Mutations in a minibinder against a SocA-like Panacea domain protein

The target is an antitoxin SocA-like Panacea domain-containing protein from Ligilactobacillus: MKKFELQNPFAVANFIIDFAMGKGNPVTNLKLQKIMFFLQGYCLSKYEAPLIDGNFSKWRYGPVEEDVYRKFKNNGATPITYEYKEAIIKDGIICVYPIRMDDNVLNSGIANEFEKIVEKLIDIEPWKLVEITHSHFSWRNYADEIYVHEARDYTNEEIKSCFIDNEVELVGEYDE

The starting design is an 80-residue minibinder: SESKKMEERFLRLIKEIMKMLRKMMKENAGKSAEELMEMAKAKTIAFQKENMADDGEDDQTQFREIVLDQFQDEVAKFKQ

Predicted starting complex, target first:
Amino acid sequence: MKKFELQNPFAVANFIIDFAMGKGNPVTNLKLQKIMFFLQGYCLSKYEAPLIDGNFSKWRYGPVEEDVYRKFKNNGATPITYEYKEAIIKDGIICVYPIRMDDNVLNSGIANEFEKIVEKLIDIEPWKLVEITHSHFSWRNYADEIYVHEARDYTNEEIKSCFIDNEVELVGEYDE
Amino acid sequence: SESKKMEERFLRLIKEIMKMLRKMMKENAGKSAEELMEMAKAKTIAFQKENMADDGEDDQTQFREIVLDQFQDEVAKFKQ
Repeated sequence: MKKFELQNPFAVANFIIDFAMGKGNPVTNLKLQKIMFFLQGYCLSKYEAPLIDGNFSKWRYGPVEEDVYRKFKNNGATPITYEYKEAIIKDGIICVYPIRMDDNVLNSGIANEFEKIVEKLIDIEPWKLVEITHSHFSWRNYADEIYVHEARDYTNEEIKSCFIDNEVELVGEYDE
Repeated sequence: SESKKMEERFLRLIKEIMKMLRKMMKENAGKSAEELMEMAKAKTIAFQKENMADDGEDDQTQFREIVLDQFQDEVAKFKQ
């Protein structure tokens, strides 16, 4: 049974940003990218369905959703303390709204699963998150292409393979 | 392998800059956390000019994000 539709990448990013701010531990752009990748892998492994309507690129420091990365790039290396918002012209008036996940996701037990994952990941050192993604065969097997910026994006099958077996369980039970 | 060499270089550069930032922090213990972080940003950029000139802009930005995130935790602990 399908638990959720694909979500806008910025909706997932805003969910992570808001949760981290609420915990007093706002995330940088790099950490945001890794957490988004982990949520995608969690959903692909556990629910056989992707969460995020977007692709992850293979970069030197691990997976990146490039649309989200570039929108927060102006924040430099500092923690993100604001949501991404879109401007919509409505009846000649500019209205600015934060992008949110669907209500049926936000009001479900699945959102609680995401919060548990994010809570554990925001406390992990960023180079540790990078090391974990470097250990995945889906990244490591393409290191030469990644170095010269010629690697293709992750496929969903590649992402799922990163989270088969203990990696999904470790995300849910990490450091217990 | 090439991926192993890249990871070893990354870890070496992280260790080198973190050592420099810790020394700077101790020598400037009277400065605020905000001042220390601005100094760390400037020192990291200078370090990157000497050690990462051939790395792409996005690679350098992500390196800086890693360093400053880790250093911010150390500054908070130092100021306790």

The site on the target includes a basic patch (R60, R70, K73), aromatic side chains (W59, Y61, Y69, W127, Y147) and the stretch from T28 to K31. The binder meets it mainly with helix 3, assisted by helix 1. Nothing here was measured: all structures and outcomes are computed predictions. Mutations are always in the binder, and each candidate is compared with the baseline, the best design so far.

Predicted binding by the E65M variant resembles that of the starting design, which remains the baseline. In helix 3, E65 hydrogen-bonds to the backbone of target L30. Methionine gives up that bond but lies against target N29, L30, G76 and A77, so broader packing may compensate.

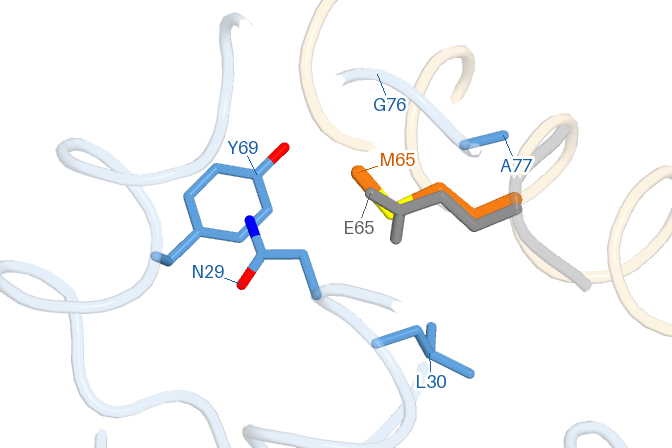
E65M beside target N29, L30, G76 and A77, with the old side chain gray, the new one orange and target residues blue. Each close-up shows one of several predicted models, with close polar atoms joined by dashes; a bond that most other predictions lack is treated as absent in the text.

With E2D/E65R in place, the binder is predicted to underperform the baseline by a wide margin. Beforehand, E2 in helix 1 rests on target D144, and E65 on target L30 and A77. Neither replacement can be placed reliably, so contacts cannot explain the loss or assign it to one mutation.

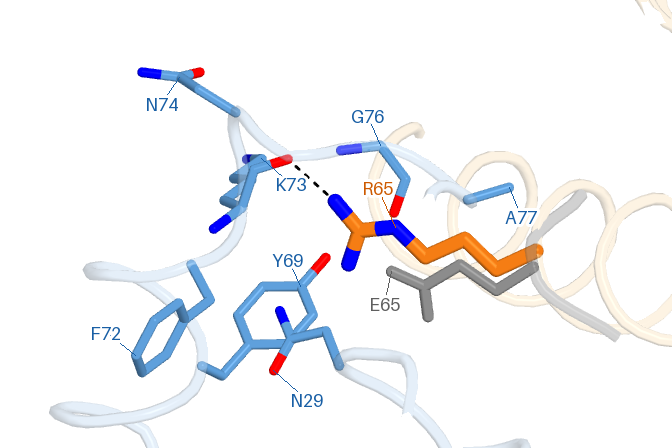
E65R with target N29, Y69, K73 and A77.

The R64F variant brings no predicted gain or loss and is set aside. Arginine at this helix 3 position only grazes target A77, and phenylalanine likewise skims target G76 and A77. The position may be too peripheral for a ring to help.

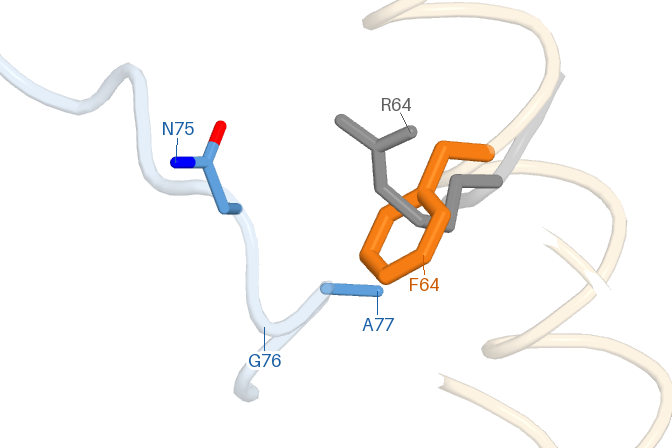
R64F near target N75, G76 and A77.

Modelled binding by the I14Y variant far surpasses that of the baseline, and the mutation is carried forward. I14, in helix 1, has no lasting contact with the target, whereas tyrosine reaches target W127. Its longer, aromatic side chain probably covers tryptophan surface that isoleucine cannot. Helix 3 also gains contacts, with binder T61 meeting target K73 and binder E65 meeting target T28 and N29.

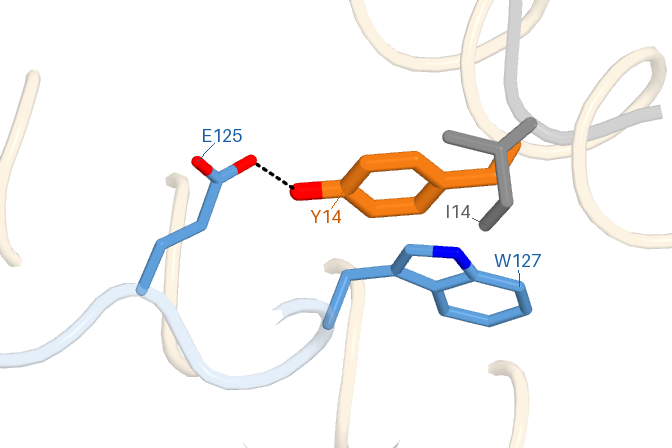
I14Y with target E125 and W127.

With R64L/E65S in place, the binder falls far below the baseline in predicted binding. Both new side chains touch target A77, but leucine loses the arginine's hydrogen bond to the backbone of target N75. Serine loses the glutamate's hydrogen bonds to target L30 and Y69, along with most of its packing. Serine may be too short for this spot, although the pair does not separate the two effects.

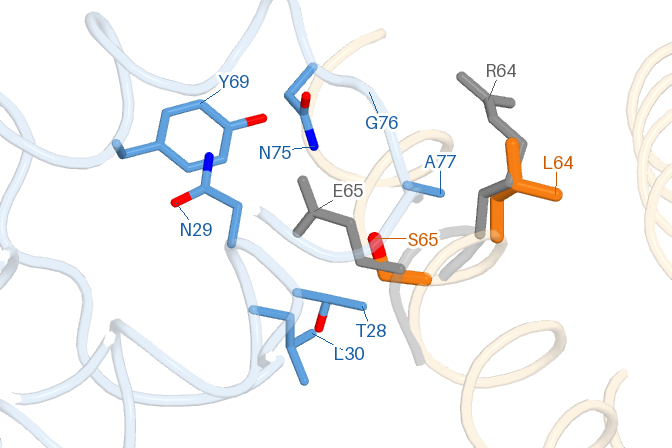
R64L/E65S among target N29, L30, Y69, N75 and A77.

The Q70K variant is dropped, as it is expected to bind less well. Q70, in helix 3, lies against target P126, while lysine instead forms a salt bridge with target E125. Binder Y14 also loses its contact with target W127, and binder T61 and R64 lose packing. The new charge pair apparently does not repay those losses.

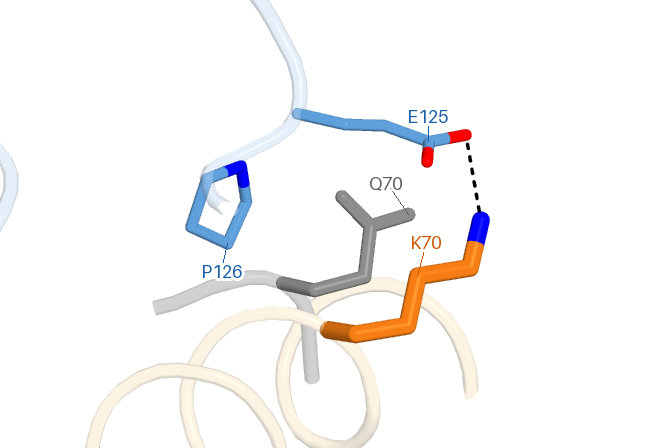
Q70K beside target E125 and P126.

Computed binding by the Q70Y/D73S variant trails the baseline badly. Tyrosine trades target P126 for E125, and serine gives up the aspartate's faint contact with target N25 and K31. Binder Y14 again parts from target W127. Seeing this with both replacements of Q70 suggests that glutamine helps preserve the neighboring packing, though D73S may share the blame.

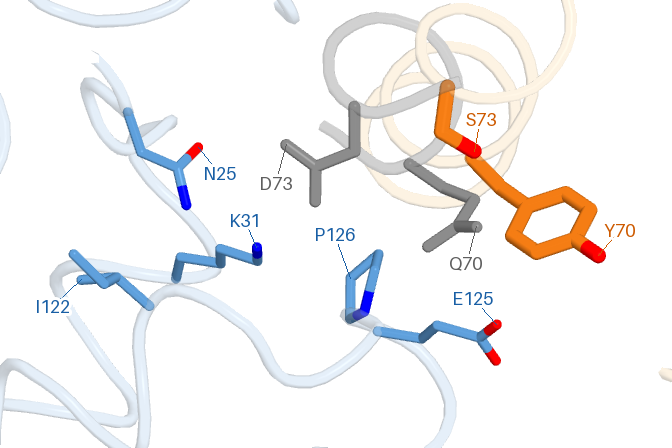
Q70Y/D73S with target N25, K31, E125 and P126.

With D58F/D69T in place, the binder is predicted to do far worse than the baseline. Both mutations remove acids from helix 3. Phenylalanine packs against target W59 and Y69 but cannot keep the salt bridges to target R70 and K73. Threonine still hydrogen-bonds to target T28, yet loses the bond to that residue's backbone and the salt bridge to target K31. On this candidate alone, either change could be responsible.

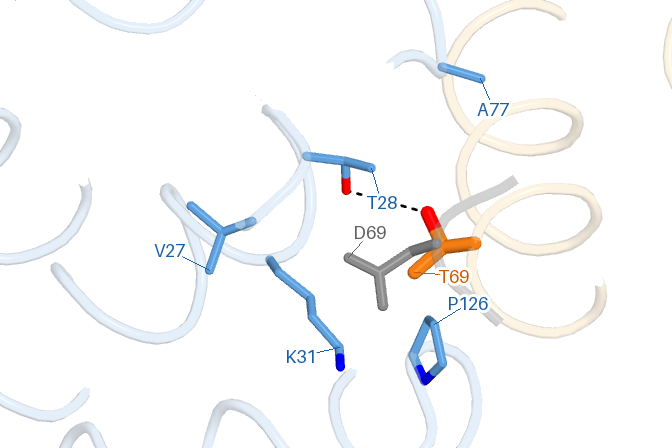
D69T against target T28, K31 and P126.

The D73M variant is a keeper, with better predicted binding. Aspartate, late in helix 3, only brushes target N25 and K31, whereas methionine settles against target E125. A flexible, uncharged side chain plausibly suits this acidic edge of the site better. Elsewhere, binder E7 gains a salt bridge to target R140. The baseline now carries I14Y/D73M.

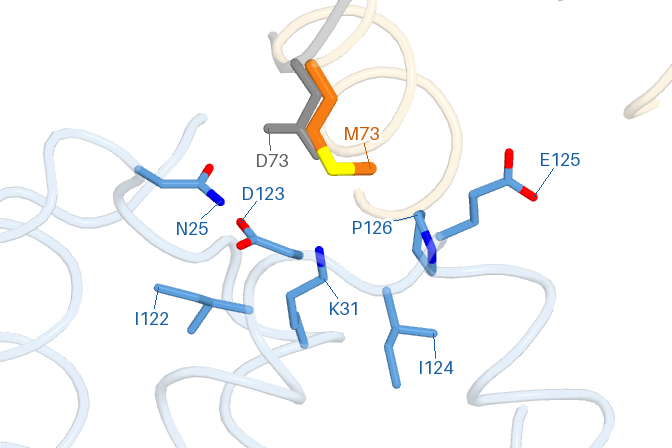
D73M near target N25, K31, D123 and E125.

Predicted binding by the D58E/D59A variant is close to that of the baseline, which stands. Glutamate keeps the contact with target W59 and the salt bridge to R70, but not the one to K73. Alanine, also in helix 3, gives up a salt bridge to target R60. These charge pairs seem dispensable, as solvent-exposed ones often are, though the mutations could also offset each other.

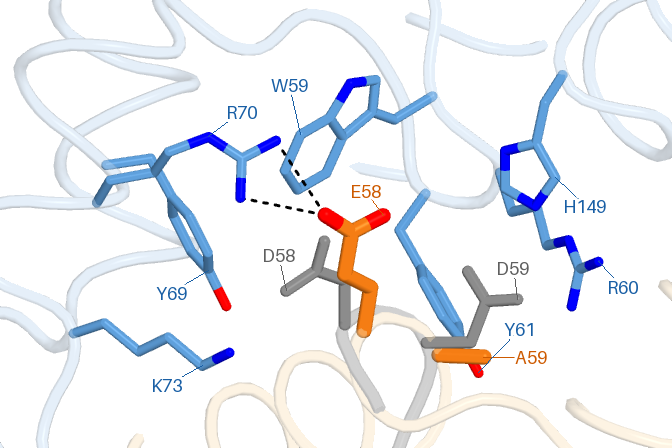
D58E/D59A with target W59, R60, R70 and K73.

With M6L in place, the binder matches the baseline in the predictions, and methionine stays. Both side chains rest on target Y147 from helix 1, suggesting that either hydrophobic residue covers the ring adequately.

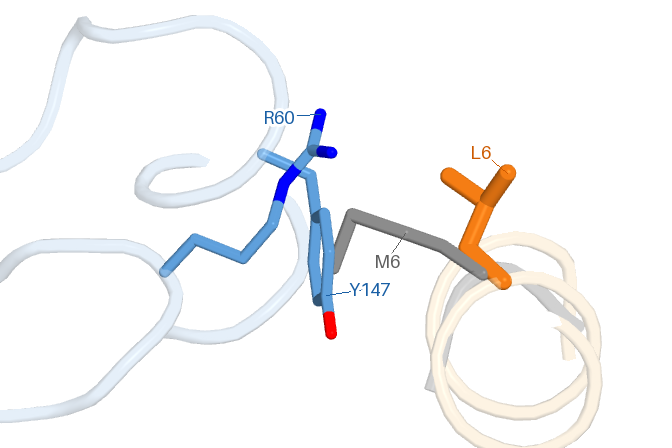
M6L beside target R60 and Y147.

The F10D/E57D variant is expected to bind better and becomes the baseline. F10, in helix 1, lies against target R60 and Y61. Aspartate still touches Y61, and adds a salt bridge to target R60 and hydrogen bonds to target Y61 and Y147. In helix 3, D57 keeps the glutamate's salt bridge to target K73 but loses its packing there. The polar network around D10 is a plausible source of the gain, but neither mutation is tested alone.

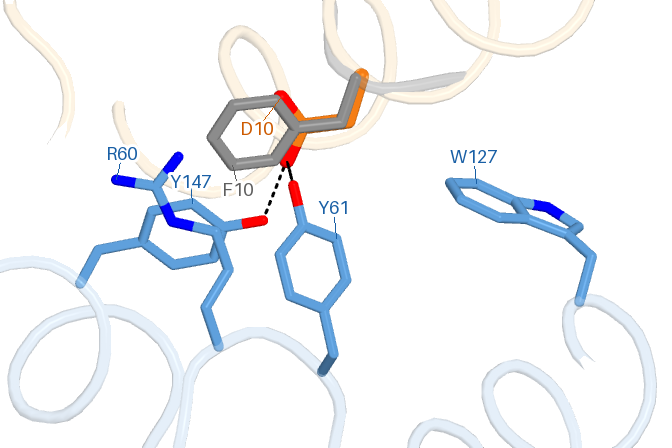
F10D among target R60, Y61 and Y147.

Modelled binding by the K41E/D58Q variant is much like that of the baseline, so neither mutation is kept. K41, in helix 2, rests on target G76, while glutamate hardly reaches target A77 and T78. Q58 stays against target W59 without the salt bridges to R70 and K73, which suggests that the binder can do without a charge at position 58.

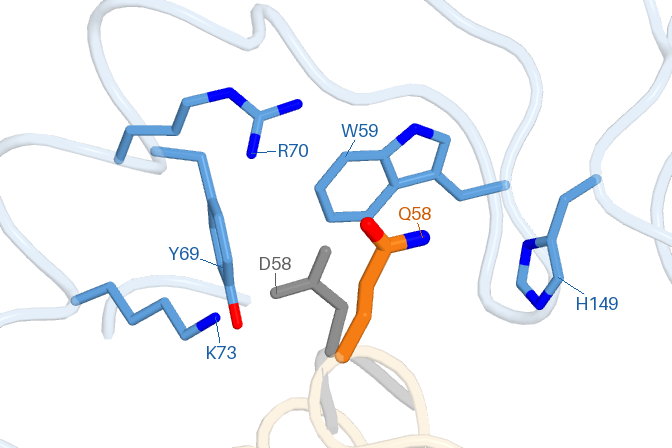
D58Q with target W59, R70 and K73.

With E7F in place, the binder is computed to be level with the baseline, which is unchanged. E7, in helix 1, touches target W139 and Y147 and pairs with R140. Phenylalanine lies against target H134 and W139, apparently an even trade of charge pairing for aromatic packing.

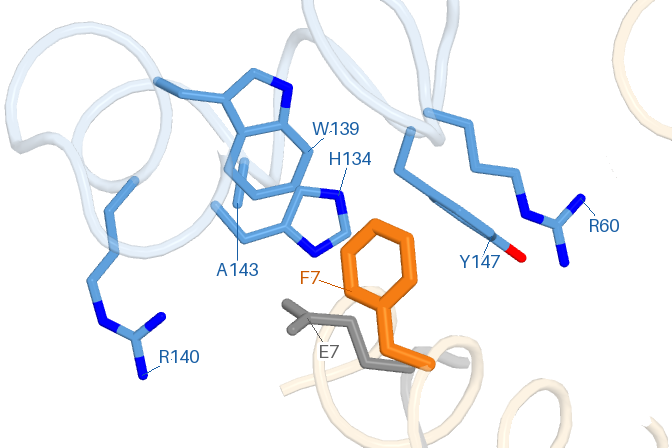
E7F near target H134, W139, R140 and Y147.

The D58F variant neither gains nor loses in predicted binding and is not adopted. Phenylalanine replaces the aspartate's salt bridges with packing across target W59, Y69, R70 and K73. This points to D69T as the likelier cause of the large D58F/D69T loss, although the baseline has changed since that comparison.

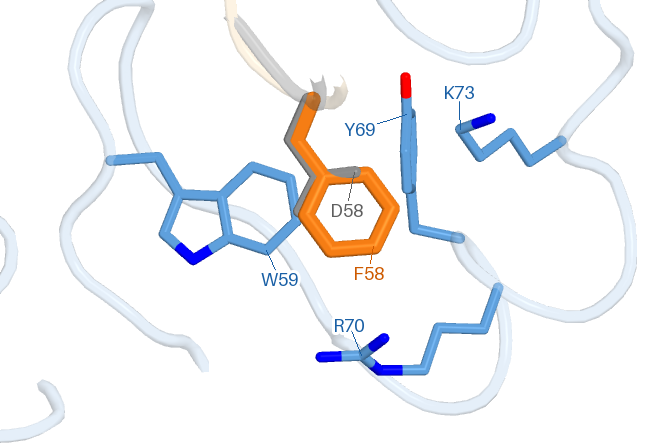
D58F against target W59, Y69, R70 and K73.

The best design carries F10D/I14Y/E57D/D73M and is predicted to bind far better than the start, with a confidently modelled interface: SESKKMEERDLRLYKEIMKMLRKMMKENAGKSAEELMEMAKAKTIAFQKENMADDGDDDQTQFREIVLDQFQMEVAKFKQ

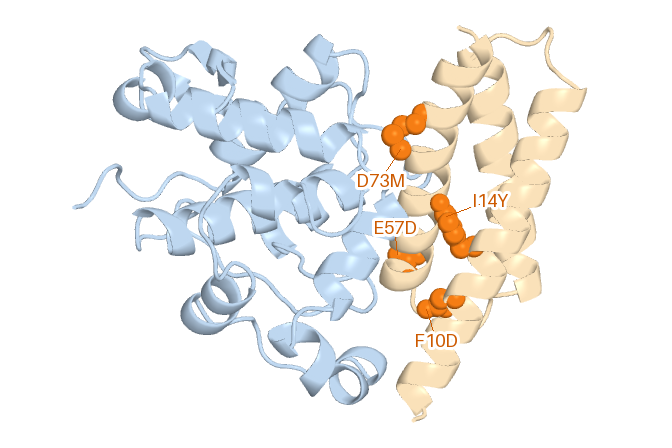
The final complex, with the target pale blue, the binder pale orange and the side chains of F10D/I14Y/E57D/D73M as orange spheres.

On binder helix 1, the predictions favor tyrosine at position 14 against target W127, the clearest gain from a single mutation. They also favor aspartate at position 10, facing target R60, Y61 and Y147, at least together with binder D57. On helix 3, they prefer methionine to aspartate at position 73, which in the final complex rests on target D123.

The middle of helix 3 appears to carry much of the interface. The predictions favor keeping binder D69 against target T28 and K31, binder Q70 against target P126, and glutamate or methionine at position 65 against target L30. They argue against lysine at 70 and, on the weaker evidence of paired mutations, against tyrosine there, threonine at 69, and serine or arginine at 65. Binder positions 6, 7 and 58 are more forgiving. A salt bridge alone is a poor guide with this target, which seems to reward charge pairs most when hydrogen bonds and packing accompany them.